User: A tyrosine flanked by isoleucines marks this site on the target, a thioredoxin domain-containing protein.

The target sequence is MWEGFEELTDKDIYDRAISGDKPAVVIFIKPEDPENERWFSLFSRLQRLYGDKVNFFYMDTSKTTSYQDLGIFVFPTVLYFRDTMELDRHDYFPSEEEVERSIRRLLRL

The starting minibinder is RRRRRRRRRILRRIREKIQNIQNENLKESLKSIFRDFEEIYEKSEDDAKSRKLFYFKLFFRQAIAAEFSEEDKKSFIKRRRRLLRLARD

Backbone model:
Amino acid sequence: MWEGFEELTDKDIYDRAISGDKPAVVIFIKPEDPENERWFSLFSRLQRLYGDKVNFFYMDTSKTTSYQDLGIFVFPTVLYFRDTMELDRHDYFPSEEEVERSIRRLLRL
Amino acid sequence: RRRRRRRRRILRRIREKIQNIQNENLKESLKSIFRDFEEIYEKSEDDAKSRKLFYFKLFFRQAIAAEFSEEDKKSFIKRRRRLLRLARD
Repeated sequence: MWEGFEELTDKDIYDRAISGDKPAVVIFIKPEDPENERWFSLFSRLQRLYGDKVNFFYMDTSKTTSYQDLGIFVFPTVLYFRDTMELDRHDYFPSEEEVERSIRRLLRL
Repeated sequence: RRRRRRRRRILRRIREKIQNIQNENLKESLKSIFRDFEEIYEKSEDDAKSRKLFYFKLFFRQAIAAEFSEEDKKSFIKRRRRLLRLARD
């Protein structure tokens, strides 16, 4: 389902997303959640627009525990990282305008 | 160099926030946890310092924002300490 997105593990989320050399969008999911389809549809559109400047990841919370450290209790949730800083998050299904606004913050636009 | 300045600023803010805590039991617990963290942190390489401080800051914000039981704090500290030890390898 998450075509075009890279899967993160607990071992690589810090280096690849939090401290990565490009800004990152990370979507924390539970597998088999019906909500995943509309979240994927939305973020795939943004990945097509910004994927060369921003890395897009997902993280399967049935296999990982990093979401606990990040204070995530609702799924799906998306976090936005640049240079070790969490600049934004949405723990509800955001509008495309809200996502683009958060991505533009990551890019300083 | 820029990362070192940012780390110093974060540490200073944590110290200031601890000093301003009204709940005496929470204040003393966080002072102790922060002292233990600082001992490990100061011995770490710069890249590891950044990662360790990132996760400590997350823990610290959660501790300030939420009511913690003593058991929850102990469990969280133990897991974080184990991760920091493994990161040393």

How do they meet?

Model: Binder helix 3 lies against that tyrosine, Y14, and target I18, D69 and L70, while helix 1 reaches target D83 and T84. All structures and binding effects here are computed predictions, not measurements.

User: What does R6K+Q62M+R79E do to the binder?

Model: R6 bonds to target D83 and T84, Q62 hydrogen-bonds to the target's D69 backbone, and R79 has no steady partner. The design is predicted to weaken binding. Its placement is uncertain, but lost polar bonds may contribute.

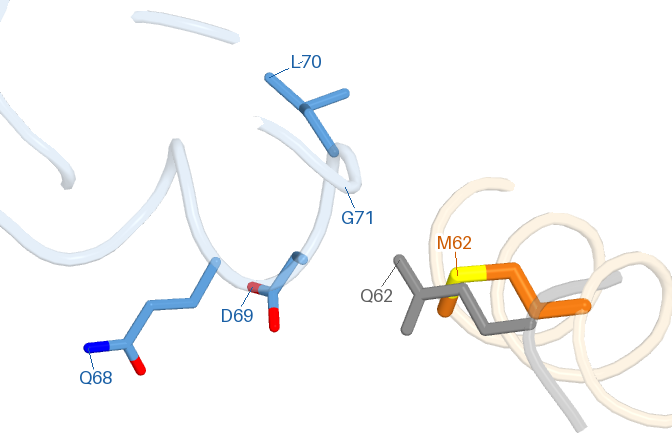
Q62M near target Q68, D69, L70 and G71, with the old side chain gray, the new orange and the target blue. Dashes in these pictures mark polar contacts in a single prediction; the description keeps to bonds found in a majority of the models.

User: And R51W+Y55H+R79T?

Model: R51 touches target Y14 and Y55 touches target D69, with R79 uninvolved. The modelled interface deteriorates sharply. No reliable arrangement emerges, perhaps because two helix 3 contacts change together.

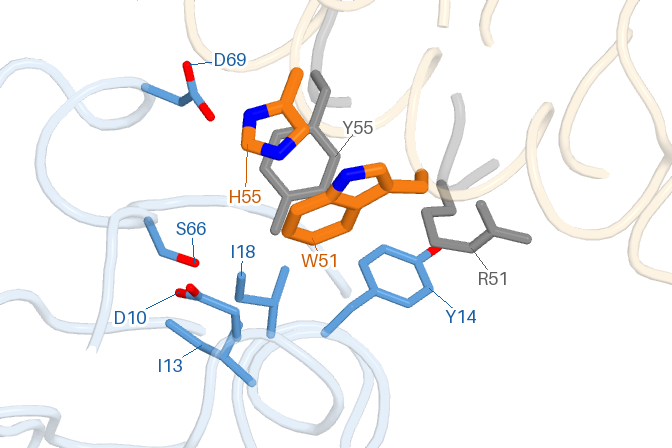
R51W and Y55H near target Y14, I18 and D69.

User: What about R3S+R51M+F54L?

Model: R3 grazes target D83, R51 meets target Y14, and F54 rests against target Y14, I18 and L70. The modelled interaction gets weaker. The new contacts are unclear; leucine may cover this hydrophobic patch less fully than a ring.

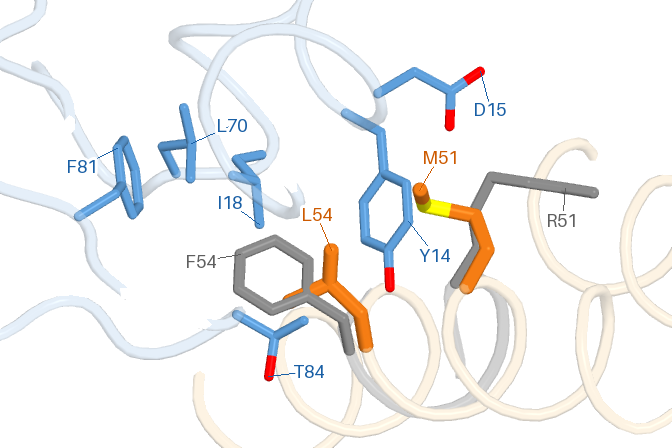
F54L and R51M, overlaid on the earlier pose, near target Y14, I18 and L70.

User: How does R51I+F54Y+Q62N fare?

Model: R51 and F54 share target Y14, and Q62 holds the target's D69 backbone. This design is far inferior by the score. Its geometry is unresolved, though tyrosine's hydroxyl may suit the patch poorly and asparagine may be too short.

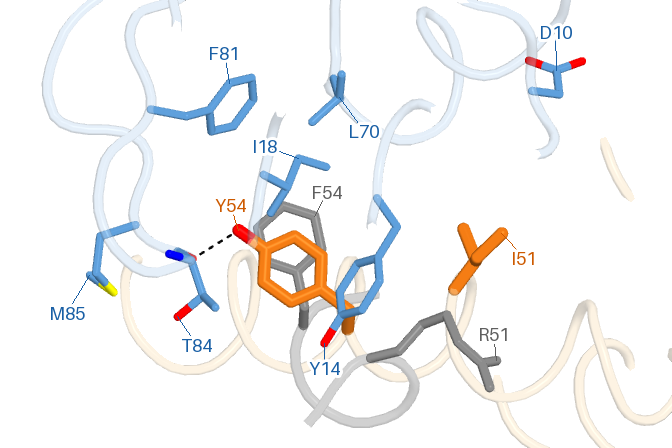
F54Y and R51I near target Y14, I18 and L70.

User: What about Y55W alone?

Model: Y55 leans on target D69. The mutation is predicted to strengthen binding, so this design replaces the start as the baseline. W55 keeps that contact and adds target I13, I18 and L70, suggesting that the larger indole fills a hydrophobic space. This apparently outweighs F54 losing target L70 and R6 losing its hydrogen bond to target T84.

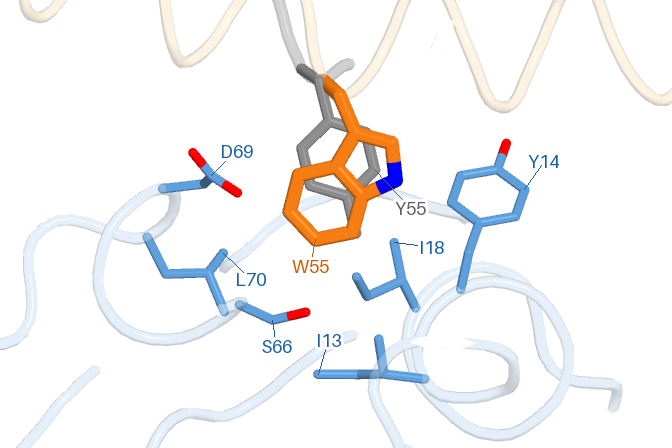
Y55W among target I13, I18, D69 and L70.

User: And R51F+W55Y+L86Y?

Model: R51 meets target Y14, W55 has the contacts just described, and L86 skims target D69. The combination is predicted to be very damaging. It has no dependable placement, and giving up the indole plausibly contributes.

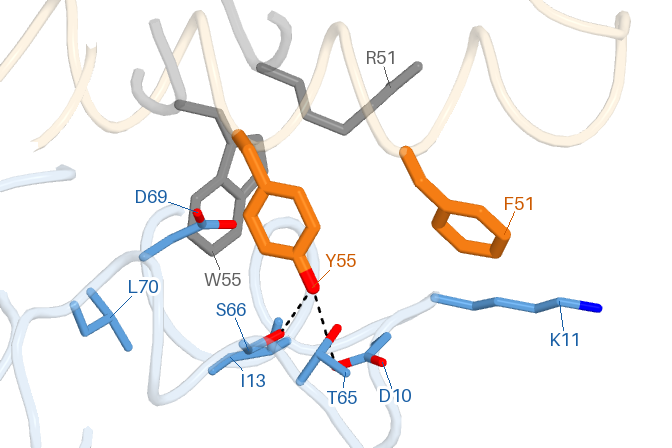
W55Y and R51F near target I13, D69 and L70.

User: What happens with R51T+F54V+Q62G?

Model: R51 and F54 touch target Y14, F54 also meets target I18, and Q62 bonds to target D69. The modelled interaction gets much weaker. The fit is undetermined, but all three replacements are smaller and may fall short of these partners.

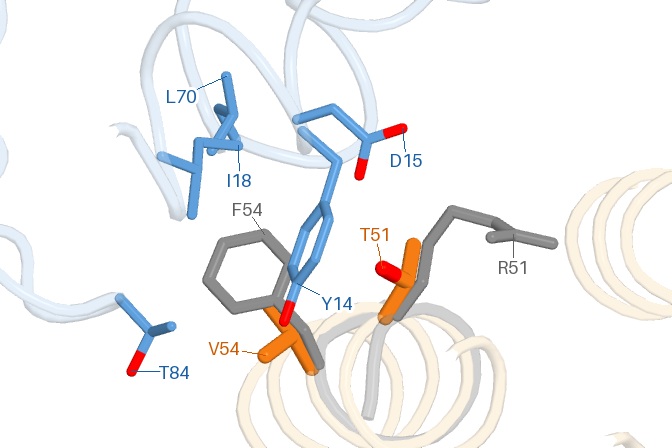
F54V and R51T, overlaid on the earlier pose, near target Y14 and I18.

User: How about S50L+R51W+W55H?

Model: S50 brushes target Y14, R51 rests on it, and W55 spans target I13, I18, D69 and L70. These mutations are predicted to weaken binding greatly. Contacts cannot be assigned, though the smaller, more polar histidine probably replaces tryptophan poorly.

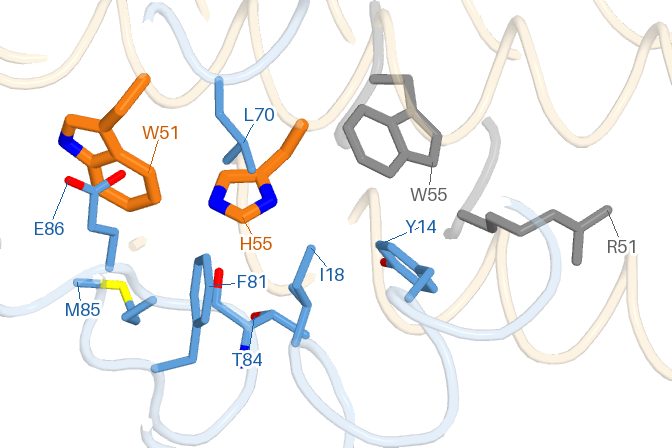
W55H and R51W near target Y14, I18 and L70.

User: And R6K+L26F+D89L?

Model: R6 now only grazes target D83 and T84, while L26 and D89 lack steady partners. The modelled interface improves, making this the baseline. L89 lies against target D10 and K11, and K6 and F26 make no lasting contact. Binder R85 gains a salt bridge to target D10 and a hydrogen bond to target T65. Binder L86 also reaches D10, although binder L58 leaves target L70. Removing a negative charge near D10 may let helix 4 settle, but no mutation is tested alone.

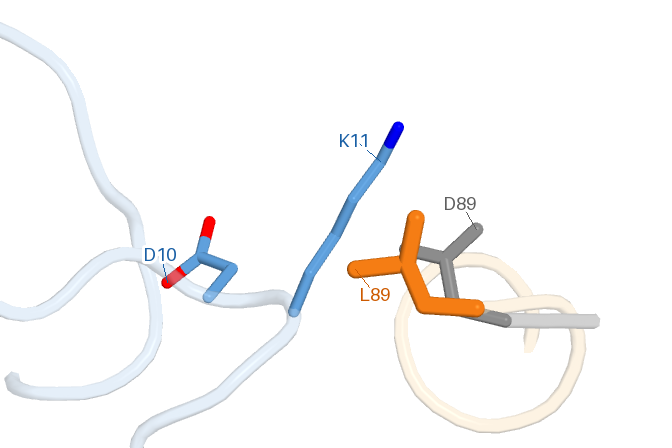
D89L near target D10 and K11, with the old binder overlaid on the new pose.

User: What does R1N+D47S+A87L do?

Model: None of these residues steadily touches the target. The design is superior by the score and becomes the baseline. The replacements make no steady contact either, so the interface does not explain the gain.

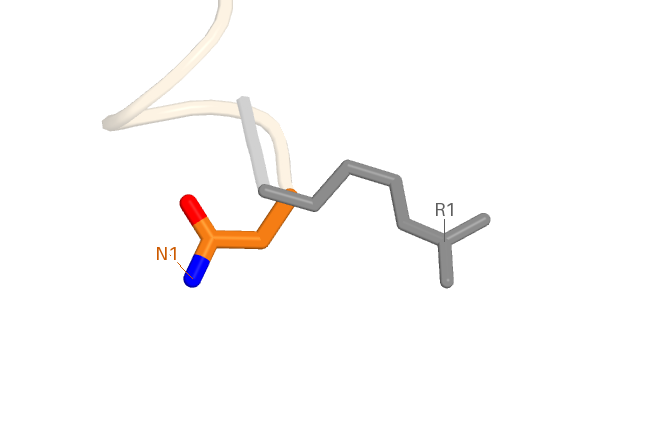
R1N, with no target residue close enough to draw.

User: What about R3K+Q62R+K73R?

Model: Only Q62 has a steady partner, the target's D69 backbone. The set is predicted to be tolerated, with about the same result, so the baseline stays. R62 bonds to the backbone of target Q68 instead, suggesting that another long hydrogen-bond donor can serve here.

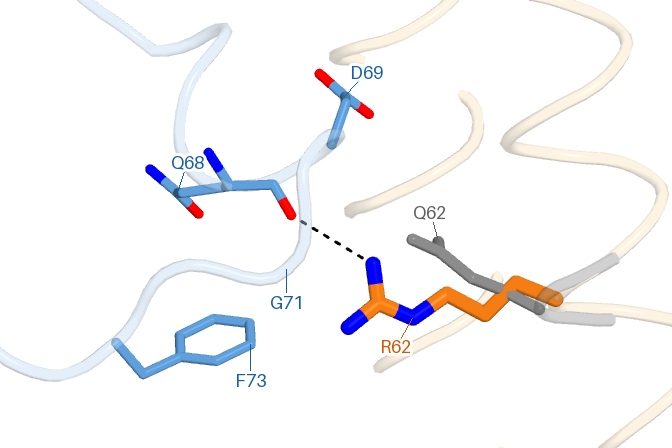
Q62R near target Q68, D69 and G71.

User: And R51I+Q62N+L89E?

Model: R51 meets target Y14, Q62 bonds to target D69, and L89 covers target D10 and K11. The modelled interface deteriorates badly. No trustworthy arrangement results; glutamate may be repelled by D10, but the other two mutations also appear in an earlier, much inferior design.

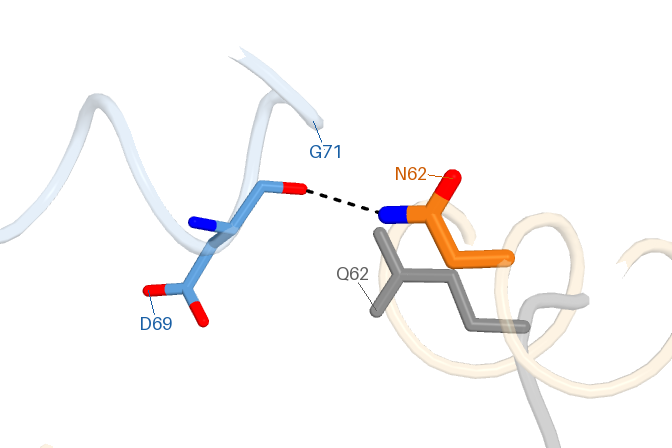
Q62N near target D69 and G71.

User: How does L11R+A48E+I77K fare?

Model: All three lack steady target contacts. The change is predicted to be advantageous and is carried into the baseline. The new residues also have no partners, so contacts offer no explanation, though charged side chains might suit the binder's surface better.

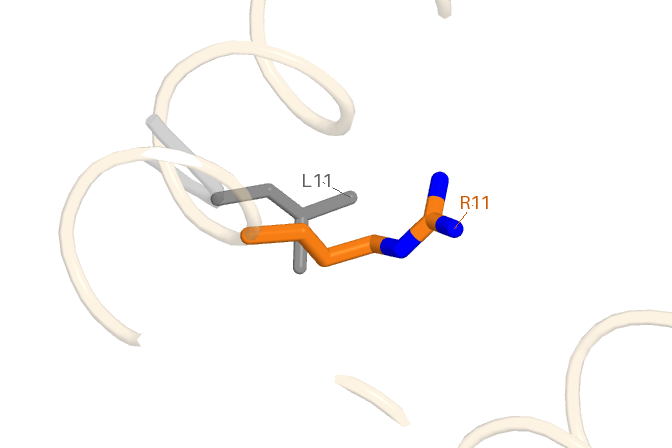
L11R, with no target residue near enough to show.

User: What happens with R51S+R85I+L89I?

Model: R51 touches target Y14, R85 bonds to target T65, and L89 meets target D10 and K11. By the score, the design is far inferior. S51 still touches Y14, joined by binder S50, but I85 and I89 are disengaged. Binder R82 loses its packing against target T65 and D69, and binder L86 loses target D10, which suggests that helix 4 loosens.

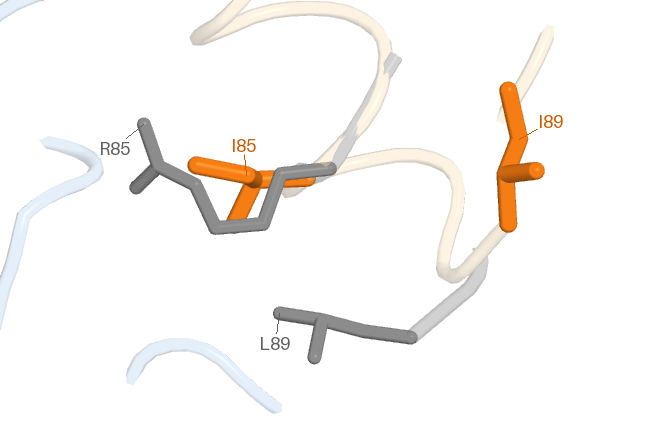
L89I and R85I, with the old binder overlaid on the new pose and no target residue close enough to draw.

User: How about F54M+R82K+L86K?

Model: F54 covers target Y14 and I18, and L86 covers target D10 and S66. R82 touches target T65, hydrogen-bonds to target Q68 and forms a salt bridge with target D69. The modelled interaction gets far weaker. The binder's position is uncertain; losing the ring, arginine's broad bonding group or leucine's packing could each matter.

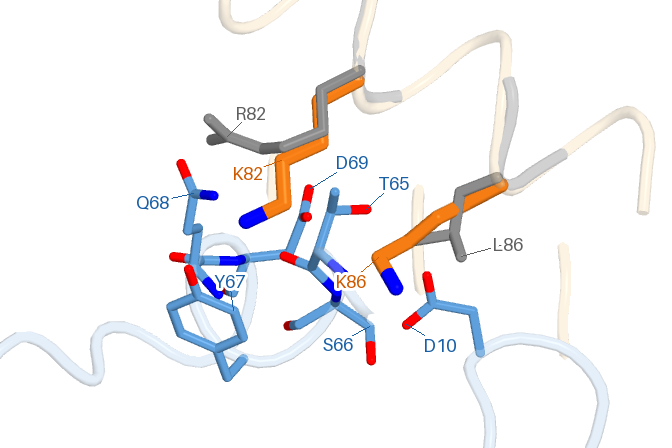
R82K and L86K, overlaid on the earlier pose, near target D10, T65, Q68 and D69.

User: And F54A alone?

Model: F54 sits against target Y14 and I18. Trimming it is predicted to be severely damaging. The binder no longer adopts a reliable position, and since nothing else changes, the ring probably anchors the interface.

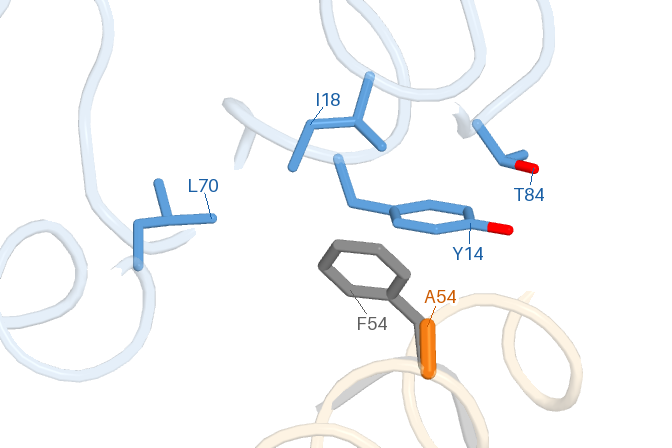
F54A, overlaid on the earlier pose, near target Y14, I18 and L70.

User: Which design is best overall?

Model: It combines Y55W, R6K+L26F+D89L, R1N+D47S+A87L and L11R+A48E+I77K. It is far superior to the start by the score, with a confidently predicted interface.

Its sequence is NRRRRKRRRIRRRIREKIQNIQNENFKESLKSIFRDFEEIYEKSEDSEKSRKLFWFKLFFRQAIAAEFSEEDKKSFKKRRRRLLRLLRL

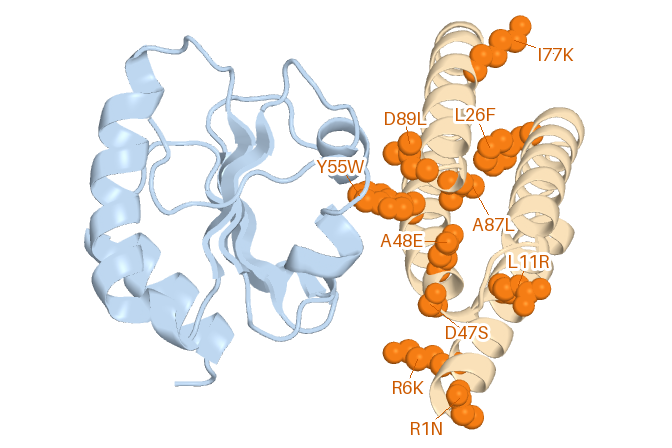
The whole final complex, with the target pale blue, the binder pale orange and side chains that differ from the start as orange spheres.

User: What does this target want from a binder?

Model: The predictions favor large aromatics on binder helix 3: F54 against target Y14 and I18, and W55 across target I13, I18, S66, D69 and L70. Only these two positions are tested singly. Beside them, the predictions favor R51 against target Y14 and a long donor, glutamine or arginine, at binder position 62.

Along helix 4 and its tail, they favor R82 bonding to target Q68 and D69, R85 bonding to target T65, and leucines at 86 and 89 near target D10. They argue against shrinking the two aromatics and, less certainly because the mutations come in groups, against replacing R51, R82 or R85, shortening Q62, or placing an acid at binder position 89.